# A minibinder against a bacterial antibiotic biosynthesis monooxygenase

The target was an antibiotic biosynthesis monooxygenase from bacteria, or possibly one domain of it, and the binder was a helical protein of 81 residues.

Target sequence: MIHVIAIVTAHPGKRQAILDELHAKVPLALAEEGCIEYTVTVDADVVGPMHTQTKFGEDTIIIIEKWESLDHLEAHSTAPHVEEYFSVVNSLMASRVVHFLSSTR

Starting binder: SLVEEFEREFRKYMSSPDKAAYADSFSRVVARLKKSGLDSRELRRIIRIVEEYGPEGDPRVSRDLLAILDRRLRKAERAEQ

Co-folded model of the target and the binder:
Amino acid sequence: MIHVIAIVTAHPGKRQAILDELHAKVPLALAEEGCIEYTVTVDADVVGPMHTQTKFGEDTIIIIEKWESLDHLEAHSTAPHVEEYFSVVNSLMASRVVHFLSSTR
Amino acid sequence: SLVEEFEREFRKYMSSPDKAAYADSFSRVVARLKKSGLDSRELRRIIRIVEEYGPEGDPRVSRDLLAILDRRLRKAERAEQ
């Protein structure tokens, strides 16, 4: 089981364009062998006296993924729909940071 | 049935000029199909749906999805033998 946190920061004003492309591609990622989770997120609007939030920022997208194995994740990384996604969004991205994570259980 | 739900949501997704508008509902059906453990007969039904309704909506999405489904079908067929 491999967990992934992908942190994508858009150029100012470009986050929605990246979100639109991601949302159009999410069904394809979910259909792939070994994909367990593929969730596109942004900072939540959390308000309350007991809630402290450090925000990623208005230009940032966080993709939360789960894959059955590293082999499945590697196959995803070379899939045509992933290459197509990057061909559209590369110019819209200011930065991209990816974390690969293991469950402690 | 879940295959019938796939057909309904896929057709909405493919017929929309804005794929993002229906991506969430279609994604939920795809996720449920994967958890259901589809056999080869069910996978063939889904492939026929994509072949019938996909090309007119978006031939690139249809082609990518069929490639994914074909891999799943071949795996299911091997497991059933």

The site comprised a helical stretch of the target from E21 to A31, the following loop with E32, E33 and C35, and a separate helical patch around H81 and E84. The binder met it mainly with helices 2 and 4. All structures and binding outcomes here were predicted by computer, and none was measured. Each step changed the best design so far, called the parent, and was compared with it.

## Helix 2 and the acidic patch at target E84

The first step combined A23F and S27F in binder helix 2. A23 had rested against target H23, while S27 only grazed target V26, P27 and L30. With both phenylalanines in place, predicted binding fell sharply, and the parent was kept. No reliable pose emerged. Small residues facing a helix often allow close approach, so one or both rings may have been too bulky.

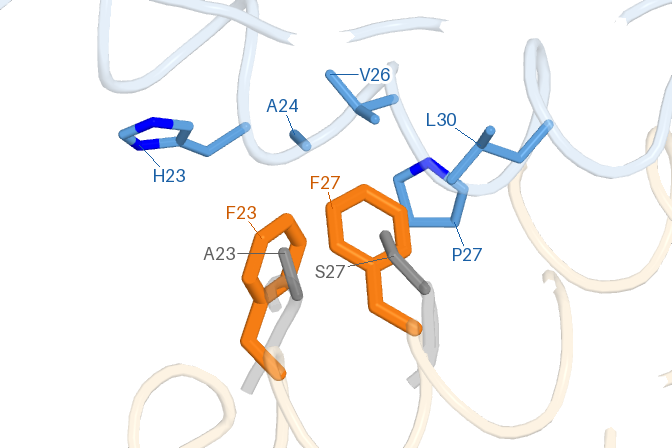
Binder changes A23F and S27F near target H23, V26, P27 and L30, with old side chains gray, new ones orange and target residues blue. Only one of the repeated predictions is pictured each time, with dashes for its possible hydrogen bonds; the discussion ignores those that don't recur across predictions.

Next came A23V, K34L and D64I. Binder A23 touched target H23. K34 lay against target L30 and A31 and hydrogen-bonded to the backbone of L30, E32 and C35. D64, in helix 4, touched target H81 and sat near the like-charged E84. The variant was predicted to bind about as well as the parent, which stayed.

V23 only brushed target H23 and P27, L34 kept just the contact with A31, and I64 lay against L28 and H81. Binder R72 gained hydrogen bonds to the backbone of target A31 and E32, while binder Y13 lost its bond to the backbone of target A24. Relief of the charge repulsion may have offset the loss of the lysine's bonds.

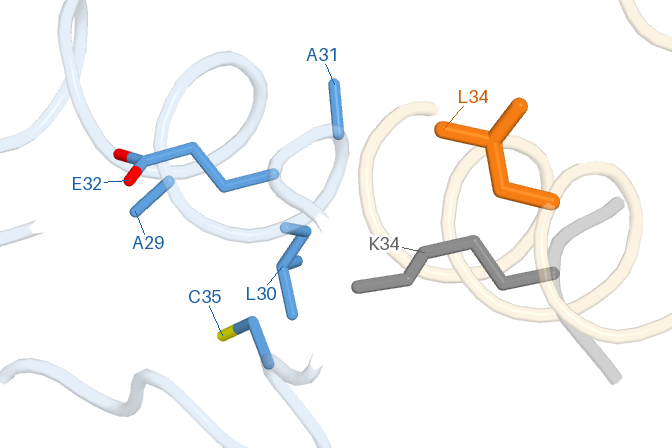
Binder change K34L beside target L30, A31, E32 and C35.

S27F was then paired with M14E. Binder M14, in helix 1, had no steady contact with the target, and S27 skimmed target V26, P27 and L30. Against the parent, this pair came off far worse in predicted binding and was dropped. Again no pose could be trusted. S27F was common to both poseless variants, which made it the natural suspect, although it was never tested alone.

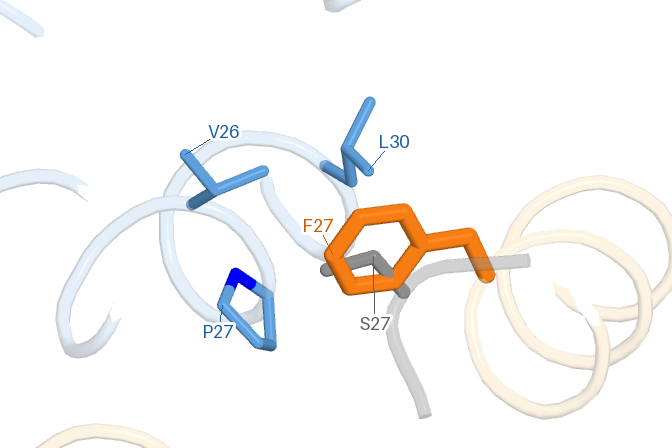
Binder change S27F facing target V26, P27 and L30.

D64N followed on its own, replacing the binder aspartate that lay between target H81 and E84. With this change, the modelled association improved greatly, and the variant became the parent.

N64 packed against target L28 and H81 and hydrogen-bonded to E84. Asparagine is nearly the same shape as aspartate, but its neutral amide can donate a hydrogen bond, so a repulsion had probably become an attraction. Binder R60 also gained a salt bridge to target E21, and R72 a bond to the backbone of A31. Binder Y13 loosened its hold on target A24 and P27, and R60 stopped packing against E84.

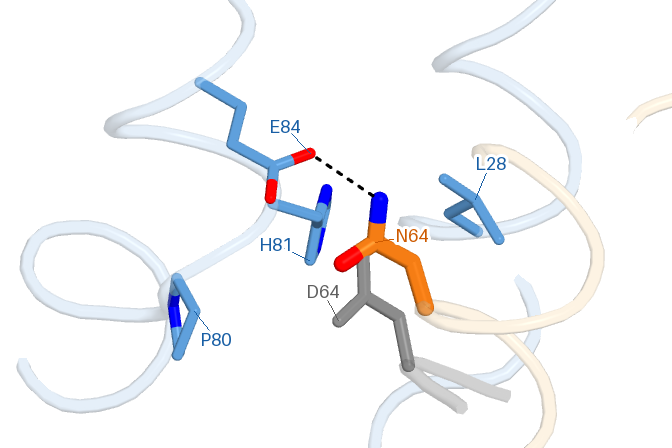
Binder change D64N among target L28, H81 and E84.

## Around target L28 and the loop

The next step made three changes in helix 4: L65K, R72S and K75F. Binder L65 had packed against target L28, R72 had bonded to the backbone of A31, and K75 had formed a salt bridge with E33. With these in place, computed binding dropped steeply, so the parent stood. The complex had no dependable pose. A charge had been put against a leucine and two polar anchors removed, and any of these could have been responsible.

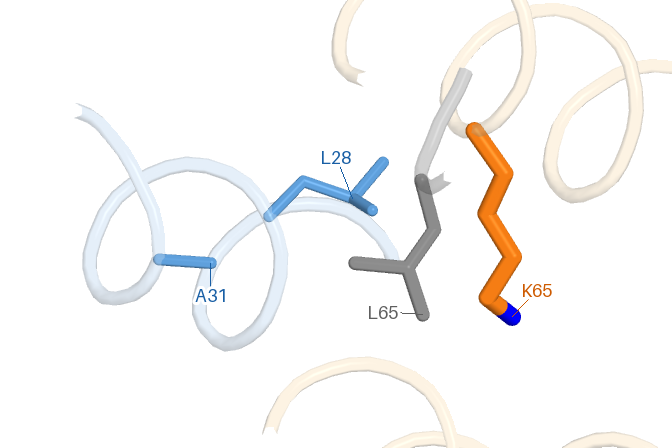
Binder change L65K near target L28 and A31.

K34F and L65V altered the binder lysine that bonded to the target's loop backbone and the leucine that touched target L28. This variant was a weaker binder in the prediction and was set aside.

F34 touched only target A31, while V65 still reached L28. Elsewhere, binder V30 met target P27, K35 bonded to the backbone of target I36, and R60 formed a salt bridge with E84. These gains apparently did not compensate. A phenyl ring cannot donate hydrogen bonds to backbone carbonyls as lysine does, though the shorter valine may also have contributed.

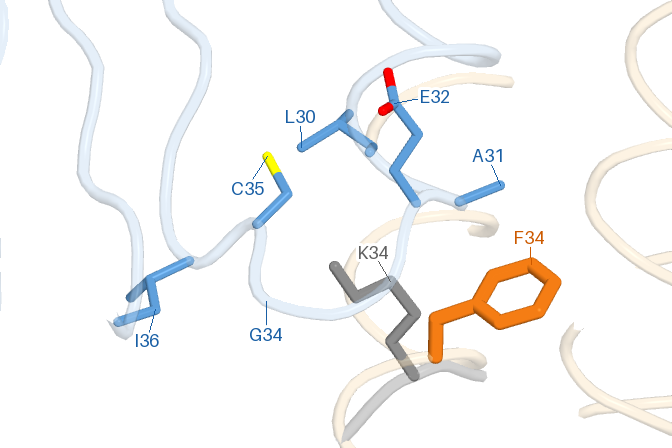
Binder change K34F beside target L30, A31, E32 and C35.

R60Y and K75M replaced the binder's salt-bridge partners for target E21 and E33, respectively. In predicted binding, the advantage went to the parent by a wide margin, and it was retained. The variant found no convincing pose. The site is acidic at both ends, and I would suspect the loss of complementary charge, without being able to say which end mattered more.

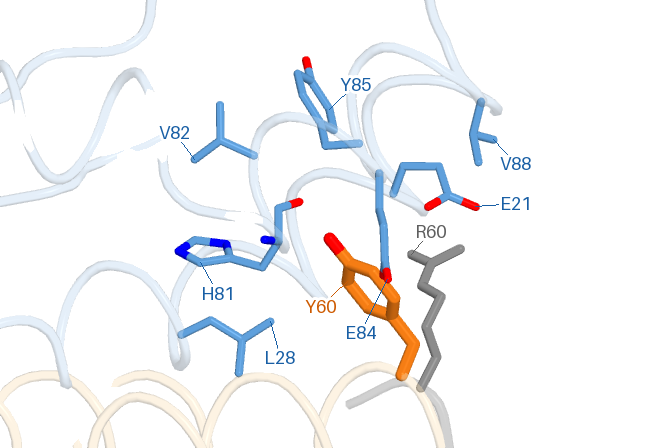
Binder change R60Y, with the variant laid onto the parent's pose, near target E21, H81, E84 and Y85.

V30T came with K34L. Binder V30 had sat against target L30 and A31, next to the backbone bonds made by K34. With this pair, the modelled association deteriorated badly, and neither change was kept.

T30 made only glancing contact with target P27 and A31, and L34 touched A31 without any hydrogen bond. Threonine resembles valine in shape but brings a hydroxyl to a nonpolar patch. K34L had appeared earlier in a variant that tied, so either V30T added real damage or the earlier companions had masked the cost.

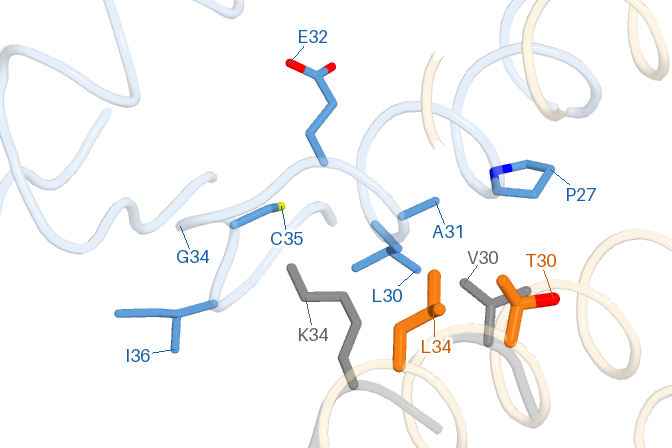
Binder changes V30T and K34L near target P27, L30, A31, E32 and C35.

R63K and L65Y came next. In the parent, binder R63 formed a salt bridge with target E84, and L65 lay against L28. With both changes in place, predicted binding fell a long way, and the parent remained. There was no credible pose to inspect. Lysine preserves the charge, so crowding by the tyrosine seemed the likelier cause, but the loss of arginine's broader hydrogen-bonding group could not be excluded.

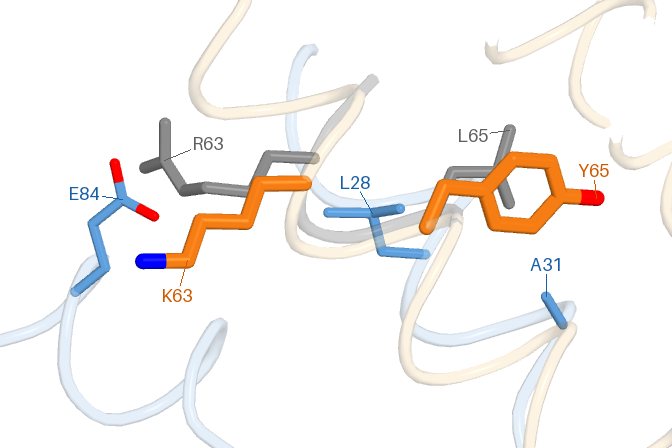
Binder changes R63K and L65Y near target L28, A31 and E84.

S27L, V61W and N64T were then combined. Binder S27 lightly touched target V26, P27 and L30, and V61 did the same at A24 and L28. N64 contacted target L28 and H81 and bonded to E84. The variant was expected to bind far more weakly and was discarded. It too lacked a reliable pose. Two side chains had grown where the helices already approached closely, and the amide facing E84 was gone, leaving several plausible causes.

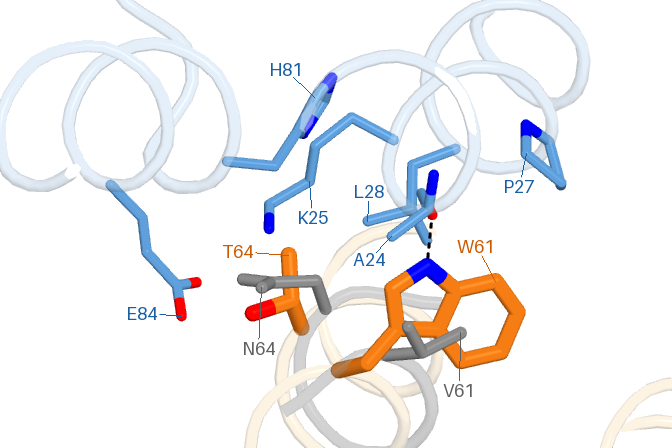
Binder changes V61W and N64T near target A24, L28, H81 and E84.

## The binder's outer surface and the face of helix 4

R32E, in helix 2, and S62A, in helix 4, changed binder residues with no steady contact with the target. Compared with the parent, the variant had a clear advantage in predicted binding and took its place. Neither new residue engaged the target, so contacts did not explain the gain. Alanine favors helices more than serine does, and the charge reversal may have suited the binder's own surface, but both ideas are conjecture.

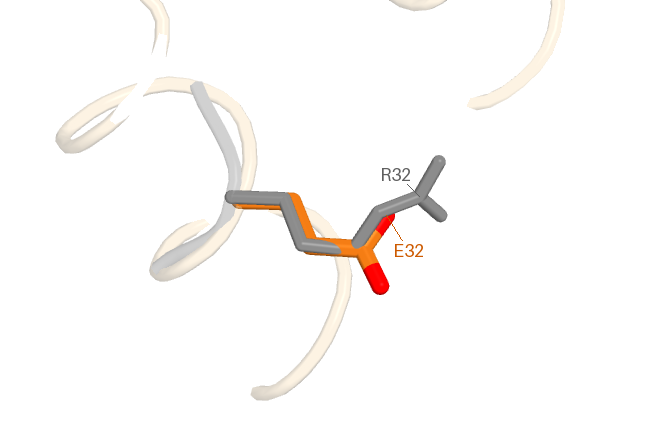
Binder change R32E, with no target residue close enough to be drawn.

V61I added a single carbon to the binder valine that brushed target A24 and L28. With it, the computed association became much weaker, and valine was retained.

I61 still touched the same residues only lightly. Binder Y13 regained its contacts with target A24 and P27, and K19 met A24, but binder A23 lost target H23. Those differences hardly explained so large a fall. Perhaps the extra bulk altered how the helices sat, which would also fit the earlier variant containing V61W.

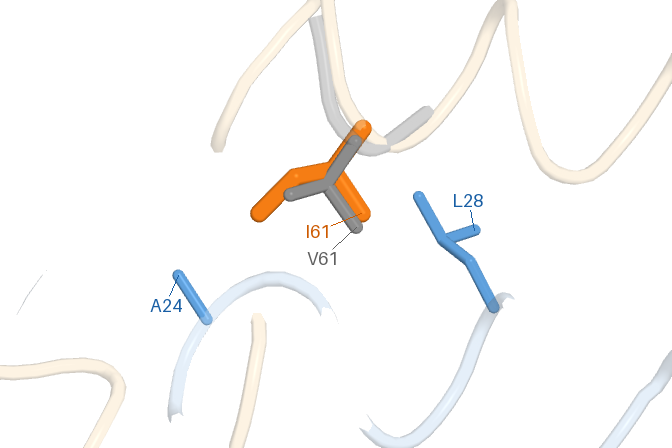
Binder change V61I facing target A24 and L28.

I68W replaced the binder isoleucine nestled against target L28, A31 and E32. With tryptophan in place, predicted binding declined severely, and the parent was kept.

The pose shifted, leaving W68 against target E33. Binder Y13 and A23 picked up target P27, and R60 met L28. However, A23 left target H23, V30 left A31, and R63 lost its salt bridge to E84. The indole was probably too large for the isoleucine's niche and displaced the whole binder.

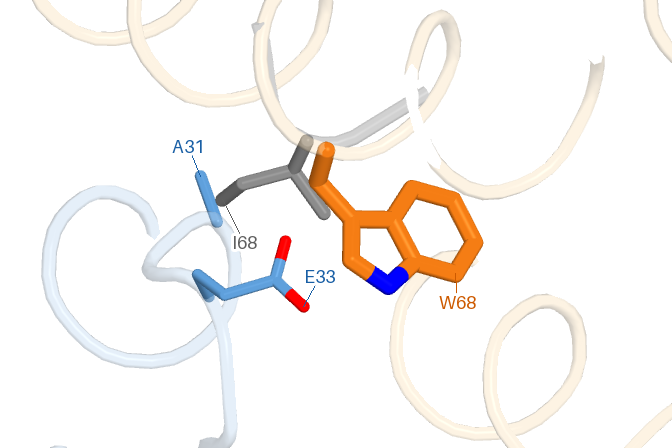
Binder change I68W near target A31 and E33, with the old binder laid onto the new pose.

## Around target H23 and P27

Y13F was paired with A67D. Binder Y13 now only skimmed target H23, A24 and P27, and A67 had no steady contact. The variant's predicted binding was weaker, and it was not carried forward.

F13 packed against target A24 and P27, D67 made no steady contact, and binder R60 came close to the like-charged target K25. The tyrosine's hydroxyl had made no steady bond in this parent, so its removal was not an obvious explanation. An added acid on the helix facing an acidic site could equally have been the cost.

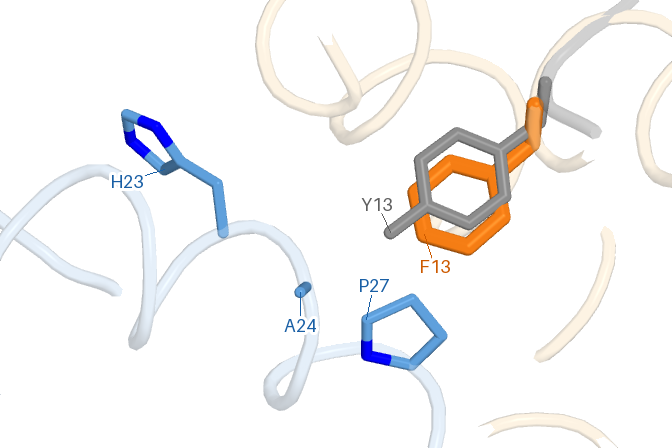
Binder change Y13F near target H23, A24 and P27.

A20E and A23V altered two binder alanines at target H23, which A20 grazed and A23 rested against. Here the predicted advantage lay with the variant, which became the parent.

E20 packed against target H23, and V23 against H23 and V26. Binder Y13 bonded to the backbone of target H23 and settled on P27. A modest increase in size seemed to fill this edge of the interface, though neither change was isolated, and A23V had earlier been part of a tie.

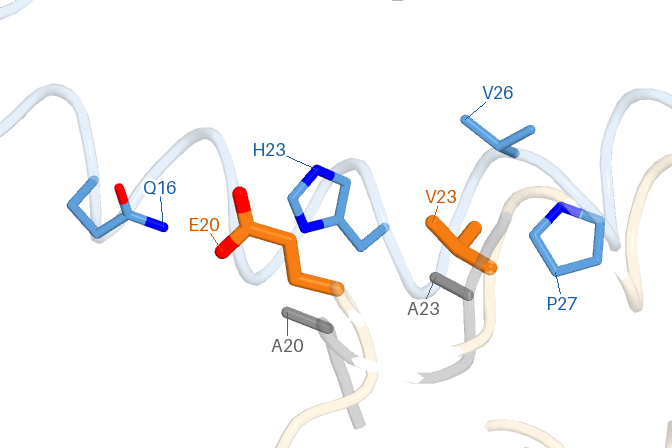
Binder changes A20E and A23V near target H23, V26 and P27.

R11I, E20A and V30I were made together. Binder R11 had no steady contact, E20 lay against target H23, and V30 covered target L30 and A31. With these changes, the modelled association improved, and all three were kept.

I30 extended its contact to target P27, the restored A20 touched H23, and I11 stayed clear of the target. Binder K19 also gained target H23, V23 gained P27, and R72 gained E33. Fuller nonpolar packing by I30 is a reasonable explanation, although the credit cannot be divided. The glutamate at binder position 20 was apparently dispensable.

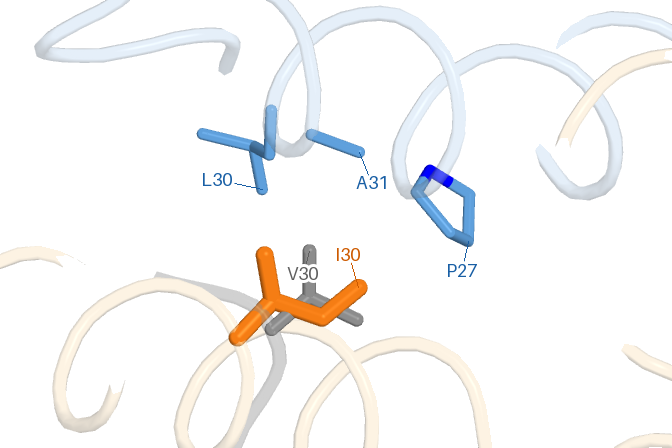
Binder change V30I against target P27, L30 and A31.

## The whole interface

That variant was the best design overall. It carried R11I, A23V, V30I, R32E, S62A and D64N, had a confidently modelled interface, and was predicted to bind far better than the start.

Final binder: SLVEEFEREFIKYMSSPDKAAYVDSFSRVIAELKKSGLDSRELRRIIRIVEEYGPEGDPRVARNLLAILDRRLRKAERAEQ

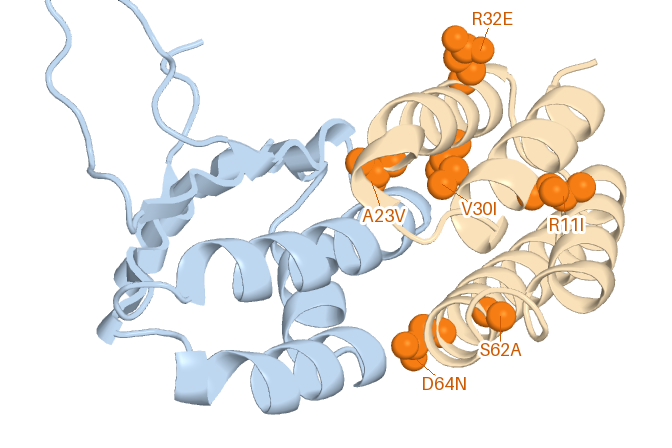
The final complex, with the target pale blue, the binder pale orange and side chains that differ from the start shown as orange spheres.

The predictions favored a closely fitted nonpolar center. Binder V23, F26 and I30 covered the target's surface from H23 to A31, with Y13 alongside, while V61, L65 and I68 fitted around target A24, L28 and A31. The best-supported single gain was a neutral hydrogen-bond donor, asparagine, at binder position 64 opposite target E84.

Around that center, the favored designs kept basic side chains: binder R60 and R63 for target E21 and E84, K75 for E33, and K34 and R72 for the backbone in and beside the loop. Most evidence for these came from combined changes.

The predictions argued most directly against an acid at binder position 64 and extra bulk at 61 or 68. More tentatively, they disfavored large residues at 27, a polar residue at 30, replacing L65, and giving up the basic anchors.